# Designing an Antibody Fv Against a NADAR Domain Protein

## The target and its site

The target is a NADAR domain-containing protein from Actinomycetes, and the sequence shown may be one domain of it. The binder is an antibody Fv, a heavy and a light variable domain. Every structure and outcome below is a computed prediction, not a laboratory measurement.

Target sequence: MVERVLTAPHPHAAKTLGGRVAGFDQQTWDEHRFDIVVAGNLAEFGQHAALRTFLLATGRRVLVEASPVDRIWGIGLTRDDPAAADPARWRGLNLLGFALMQVRDVLHEESER

Starting binder, heavy then light chain: VH: DVKLQESGGGSVKLGGSLKLSCVVSGFLSDYHIMSWVRQTPEKRLELVAVIQKMIDFSYYPDNVKGRFTISRDNAENTLYLQMSSLKSEDTALYYCARTQPGSPYLAYWGQGTSVTVSS VL: DIQLTQSPASLAVSLGQRATISCRASQSVNYNGIDDLHWYQHKPGQPPKLLIKYATTLASGVPARFSGSGSGTDFTLNIHPVEEEDTATYYCQHSLVYPFTFGGGTKLEIK

Residues are numbered sequentially along each chain. The target's site combines a greasy surface (V62, F34, P87, W90, L95, F98, M101) with a positively charged one (R71, R89, R91), and acidic D30 and E31 lie at its edge.

In the starting model, heavy I55 sat among V62, P87, W90, F98 and M101 of the target, while heavy F57 covered P87 and A88. Heavy Y31 lay against F34. On the light chain, D36 formed a salt bridge with target R71, and N32 hydrogen-bonded to the backbone of P68. In what follows, each candidate is compared with the parent, the best design so far.

## Heavy G102L

Looking at heavy G102L, the predicted binding verdict was neutral, and the parent stayed. G102, in CDR-H3, had made a backbone hydrogen bond to target R33. L102 instead lay against F34, L95 and F98. The new hydrophobic contact may roughly have paid for the lost hydrogen bond.

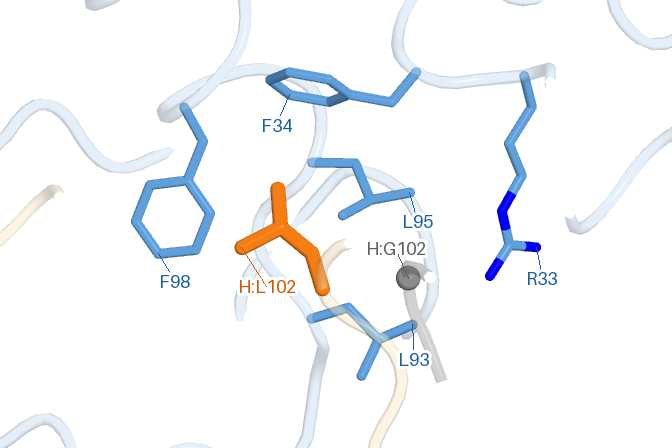
Heavy G102L with target R33, F34, L93, L95 and F98; the old side chain is gray, the new one orange and the target blue. Throughout, dashed lines are the polar contacts of just the one model drawn; the text follows the consensus of the predictions, so the two can differ.

## Heavy Y31L + S103T, light V97A + Y98P

Together, heavy Y31L + S103T and light V97A + Y98P rendered the candidate less potent at binding the target, by prediction, and the parent was kept. In the parent, heavy Y31 met F34, light V97 met R91 and light Y98 met A88. The model could not place the candidate reliably, so no new contacts can be read. Both tyrosines lost their aromatic rings, a plausible cost, but the four changes cannot be separated.

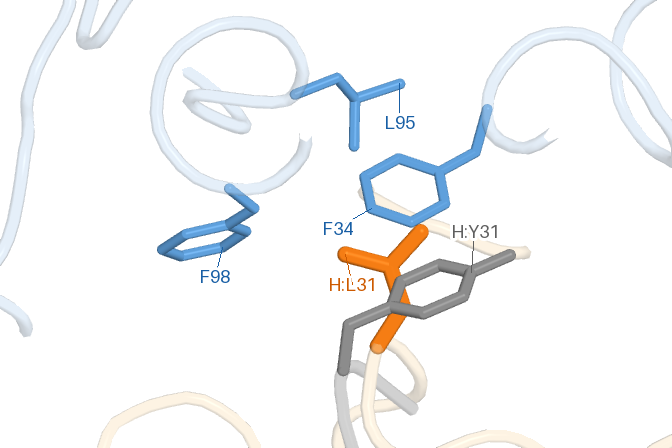
Heavy Y31L near target F34, L95 and F98.

## Heavy F57W + P101F + P104E

Heavy F57W + P101F + P104E against the target: favorable, in the model's prediction. All three changes passed into a new parent. W57 kept the contact with target P87 and A88, F101 gained one with D30, and E104 sat only loosely near G92. Elsewhere, heavy F27 reached E31, while the backbone hydrogen bond from heavy G102 to R33 disappeared. The larger side chain at position 101 may have helped by adding contact surface, though the trial does not isolate it.

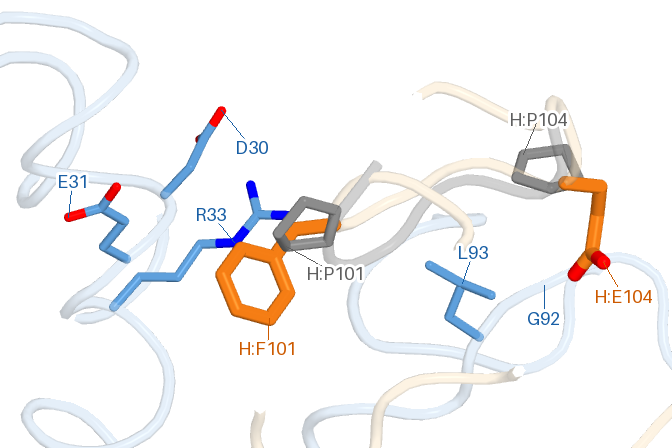
Heavy P101F and P104E near target D30, E31, R33, G92 and L93, with the old binder laid onto the new pose.

## Heavy Y31N + Y59E + F101L, light Y31K

Given heavy Y31N + Y59E + F101L with light Y31K, the model would expect binding that is greatly diminished, so the parent stood. Heavy Y31 had touched F34 and L95 of the target, heavy F101 had touched D30, and light Y31 had rested on L77 and R91. No dependable placement emerged for the candidate. Light K31 would bring positive charge towards an arginine-rich surface, one likely problem among four changes.

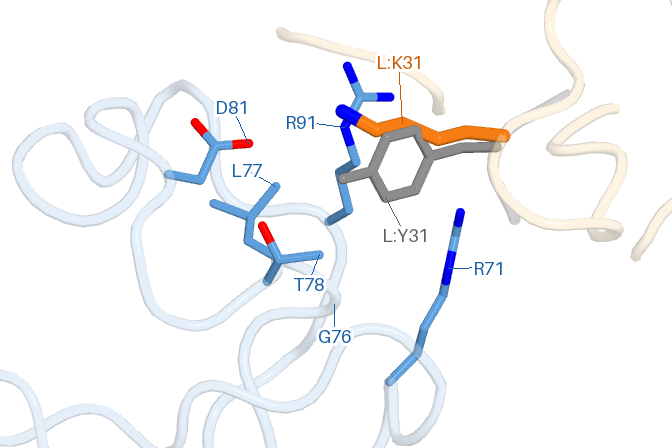
Light Y31K among target R71, G76, L77, T78, D81 and R91, with the variant laid onto the earlier design's pose.

## Light N32D + D35S + T56S + L96D

With light N32D + D35S + T56S + L96D in place, the candidate plausibly bound the target the same, according to the model; the parent was retained. D32 lost the side-chain hydrogen bond to the backbone of target P68. D96 replaced a leucine's contact with R91 by a salt bridge and a backbone hydrogen bond, and light D36 also paired with R91. Positions 35 and 56 had no steady target contact before or after. The added charge pairing may have offset the loss at position 32.

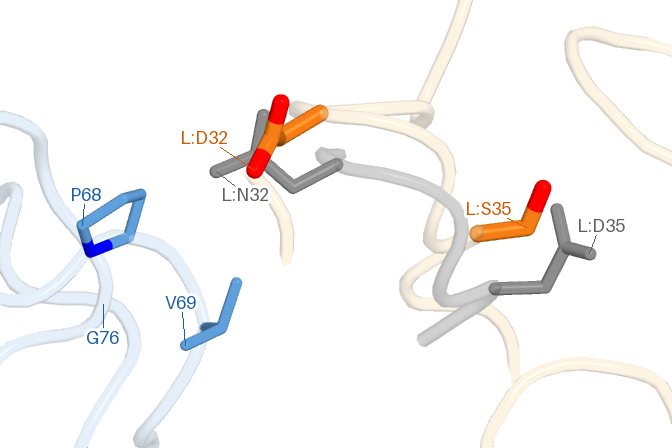
Light N32D and D35S near target P68, V69 and G76.

## Heavy W57F

Assessed on its own, heavy W57F was predicted to underperform the parent, which therefore stayed. Both aromatic side chains covered target P87 and A88, but the whole pose shifted. Heavy F27 lost E31, heavy Y31 lost L95, and heavy M54 moved from F98 to M101; heavy G102 regained its backbone hydrogen bond to R33. The local contacts do not explain the drop, though the smaller ring may have supported this pose less well.

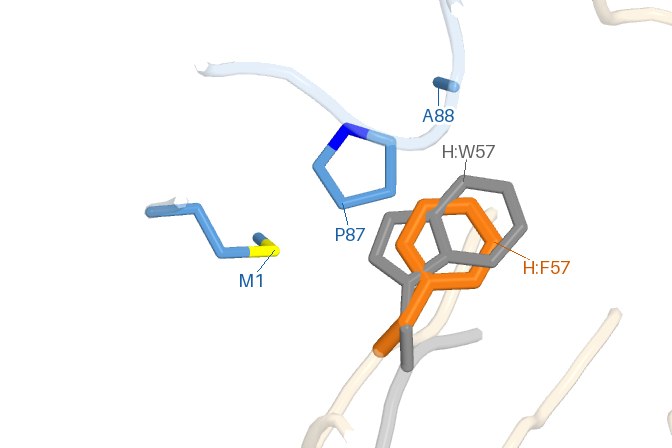
Heavy W57F near target M1, P87 and A88.

## Heavy I55F

Looking at heavy I55F, the predicted binding verdict was strongly unfavorable, and the parent was unchanged. I55, in CDR-H2, had filled a greasy surface formed by target V62, P87, W90 and F98. With phenylalanine there, the model found no reliable placement. Since both residues are hydrophobic, the problem was probably size or shape rather than polarity.

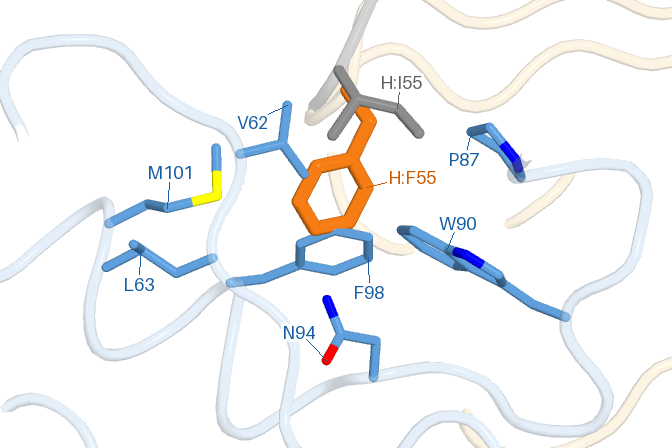
Heavy I55F among target V62, L63, P87, W90, N94, F98 and M101, with the variant laid onto the earlier design's pose.

## Heavy W57F + S103G + L106Q, light N32G

Heavy W57F + S103G + L106Q with light N32G rendered the candidate less potent at binding the target, in the model's estimate, and the parent remained. F57 still met target P87 and A88. G103 remained only loosely near L93, and position 106 had no steady target contact either way. Glycine at light 32 has no side chain to make the former hydrogen bond to the P68 backbone. That loss may have contributed, but W57F had already scored worse alone.

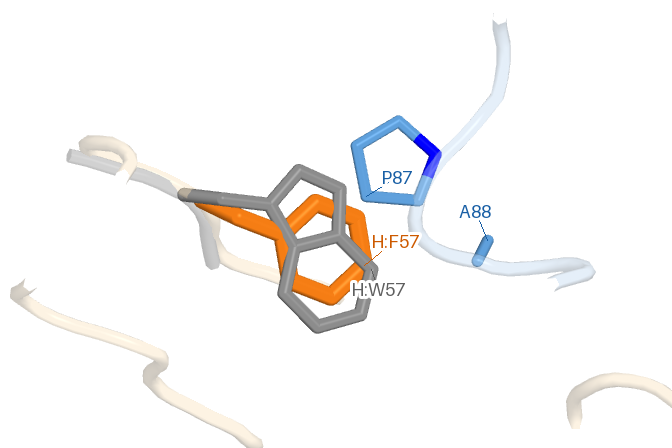
Heavy W57F beside target P87 and A88.

## Heavy Y31F + F101L, light I34Y

Heavy Y31F + F101L and light I34Y against the target: markedly unfavorable, by prediction. The parent was kept. Heavy Y31 had met F34 and L95 of the target, heavy F101 had met D30, and light I34 had met R71. None of these contacts could be traced in the candidate, whose placement was unreliable. Y31F kept the ring and lost only the hydroxyl, so a missing ring at that position cannot be the explanation here; the cause stays open.

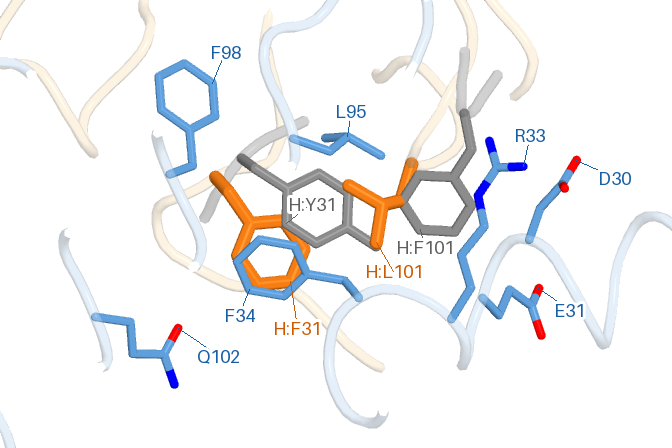
Heavy Y31F and F101L near target D30, E31, R33, F34, L95, F98 and Q102.

## Heavy I55V + S103T, light D36W

Given heavy I55V + S103T and light D36W, the model would expect binding that is far weaker, and the parent stood. Heavy I55 had occupied the greasy surface around V62, P87, W90 and F98 of the target, and light D36 had held a salt bridge with R71. The candidate had no dependable pose. Tryptophan cannot replace aspartate's negative charge, a likely cost, but valine's smaller side chain may also have mattered.

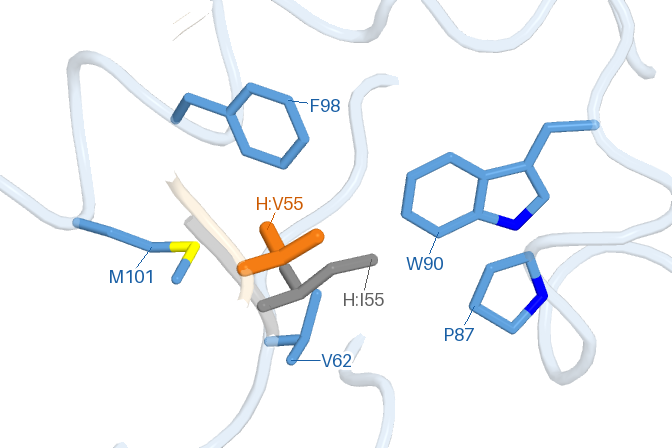
Heavy I55V near target V62, P87, W90, F98 and M101, with the variant laid onto the earlier design's pose.

## Heavy F27R + Y31S, light Y31I + D36Y

With heavy F27R + Y31S and light Y31I + D36Y in place, the candidate plausibly bound the target much worse, the model predicted. The parent was retained. Heavy F27 had touched E31 of the target, heavy Y31 had met F34 and L95, light Y31 had met L77 and R91, and light D36 had paired with R71. The candidate could not be placed confidently. Loss of the negative charge at light 36 is again a reasonable suspect, not an isolated cause.

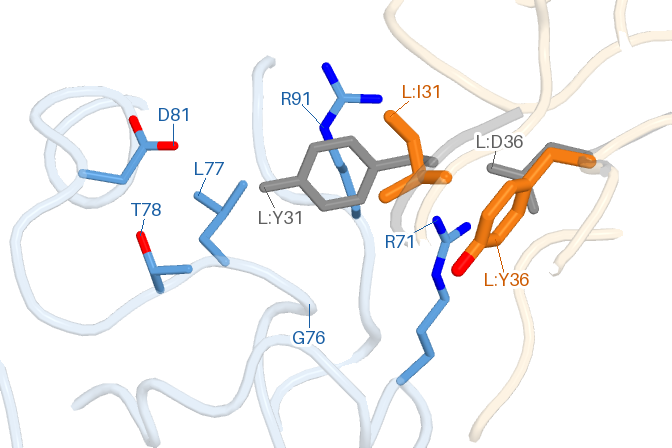
Light Y31I and D36Y among target R71, G76, L77, T78, D81 and R91, with the variant laid onto the earlier design's pose.

## Light V97L

Assessed alone, light V97L was predicted to perform like the parent, which stayed in place. V97, in CDR-L3, had only grazed target R91, whereas L97 rested against R89. Swapping one hydrophobic side chain for a slightly larger one merely exchanged one modest arginine contact for another.

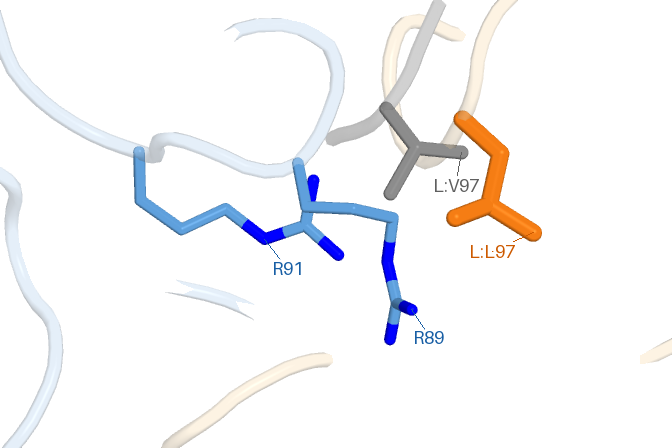
Light V97L near target R89 and R91.

## Light P99R

Looking at light P99R, the predicted binding verdict was strongly favorable, and the change was carried into a new parent. P99 had no steady target contact; the R99 side chain hydrogen-bonded to the backbone of A88. Heavy I55 also reached M101, and heavy F101 reached W73 and L95, while light Y31, I34 and Y98 lost contacts with L77, R71 and A88 respectively. Arginine's long, polar side chain offers hydrogen bonding that proline's cannot, which probably helped.

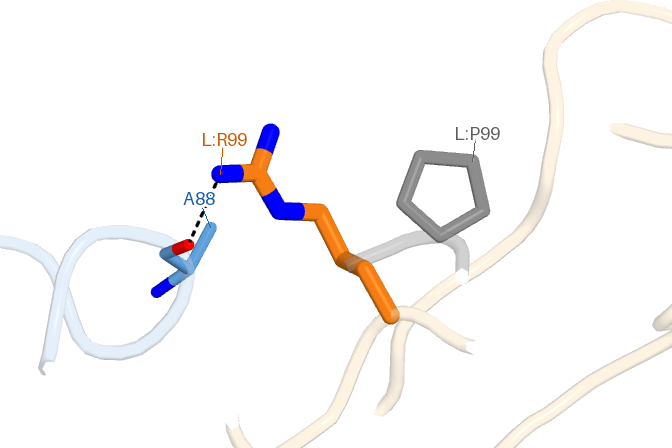
Light P99R beside target A88, with the old binder laid onto the new pose.

## Heavy M34L + W57F + T99N + E104P

Heavy M34L + W57F + T99N + E104P rendered the candidate more potent at binding the target, by prediction, and all four changes joined the new parent. F57 held target P87 and A88, N99 came loosely near L93, and position 34 had no steady target contact. P104 gave up E104's salt bridge with R71. Meanwhile light D36 paired with R91, light I34 met R71, and light V97 formed a backbone-to-backbone hydrogen bond with W90. Light R99 lost its hydrogen bond but still lay against A88. These light-chain gains may have outweighed the losses; why F57 was now tolerated is unclear.

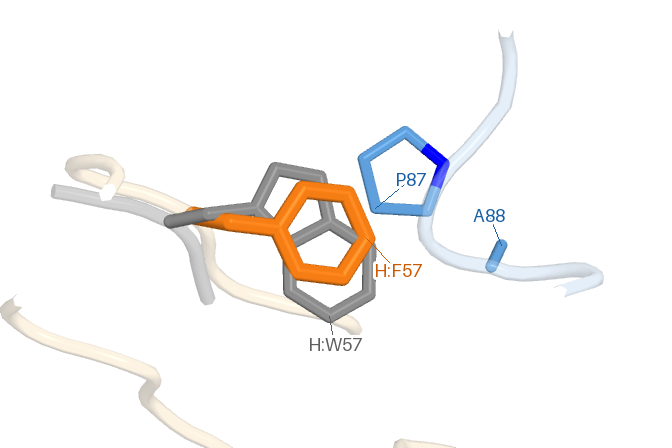
Heavy W57F near target P87 and A88.

## Heavy L34M + N99H, light T56S + R99P

Heavy L34M + N99H with light T56S + R99P against the target: heavily unfavorable, the model predicted, and the parent stayed. P99 lost R99's contact with target A88, and the pose shifted. Heavy F27 let go of E31, heavy Y31 of L95 and heavy F101 of W73. Neither position 34 nor 56 had steady target contact. Losing the long arginine side chain is a plausible main cause, given the gain when it was introduced alone, but the changes were not separated here.

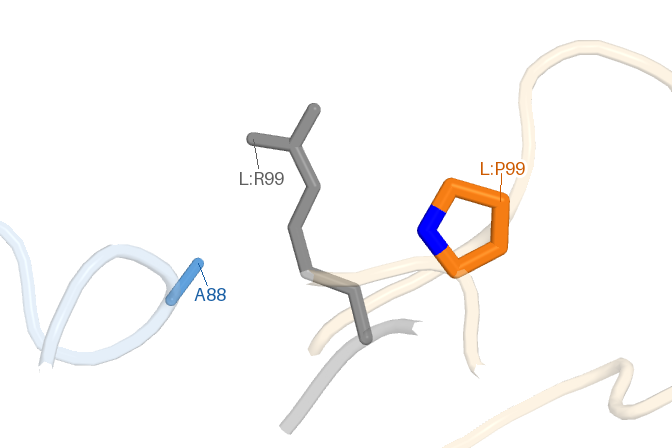
Light R99P near target A88.

## The best design

The best design was the parent formed by heavy M34L + W57F + T99N + E104P. It was predicted to be far better than the start, from which it differs by heavy M34L, T99N and P101F and light P99R. Heavy positions 57 and 104 had returned to their original residues.

Best binder, heavy then light chain: VH: DVKLQESGGGSVKLGGSLKLSCVVSGFLSDYHILSWVRQTPEKRLELVAVIQKMIDFSYYPDNVKGRFTISRDNAENTLYLQMSSLKSEDTALYYCARNQFGSPYLAYWGQGTSVTVSS VL: DIQLTQSPASLAVSLGQRATISCRASQSVNYNGIDDLHWYQHKPGQPPKLLIKYATTLASGVPARFSGSGSGTDFTLNIHPVEEEDTATYYCQHSLVYRFTFGGGTKLEIK

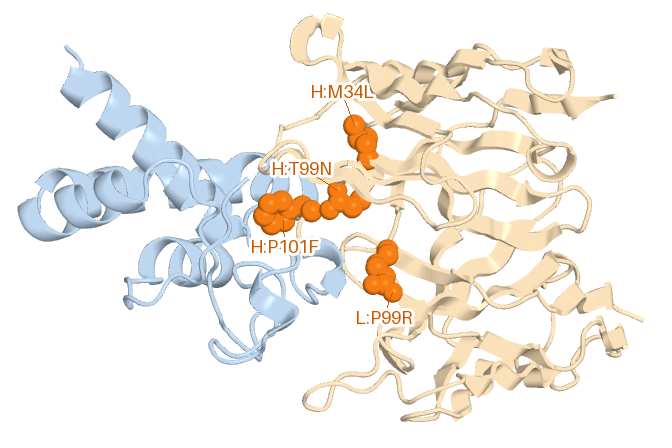
The whole final complex, with the target pale blue, the binder pale orange and the side chains that differ from the start as orange spheres.

## What this target wants from a binder

The predictions favor a greasy heavy-chain face against V62, F34, P87, W90, L95 and F98 of the target. Heavy I55 is its clearest anchor: phenylalanine alone was far worse, and valine failed in a mixed set. An aromatic residue suits heavy 57, but the choice between phenylalanine and tryptophan depended on the surrounding design. Keeping heavy Y31 and F101 looks prudent, since every set replacing either one in its parent scored worse, though neither was tested alone.

On the light chain, the predictions favor a negative charge at D36, facing target R71 and R91; tryptophan and tyrosine there appeared only in failing sets. Light Y31 is also best kept, with lysine and isoleucine both in far worse sets. Arginine at light 99, against A88, has the strongest support, as it brought a large gain by itself.

Other positions looked more forgiving. Heavy G102L and light V97L were neutral, and light N32D was neutral within its set. The main things to avoid are resizing heavy I55, removing the charge at light D36 and returning light R99 to proline.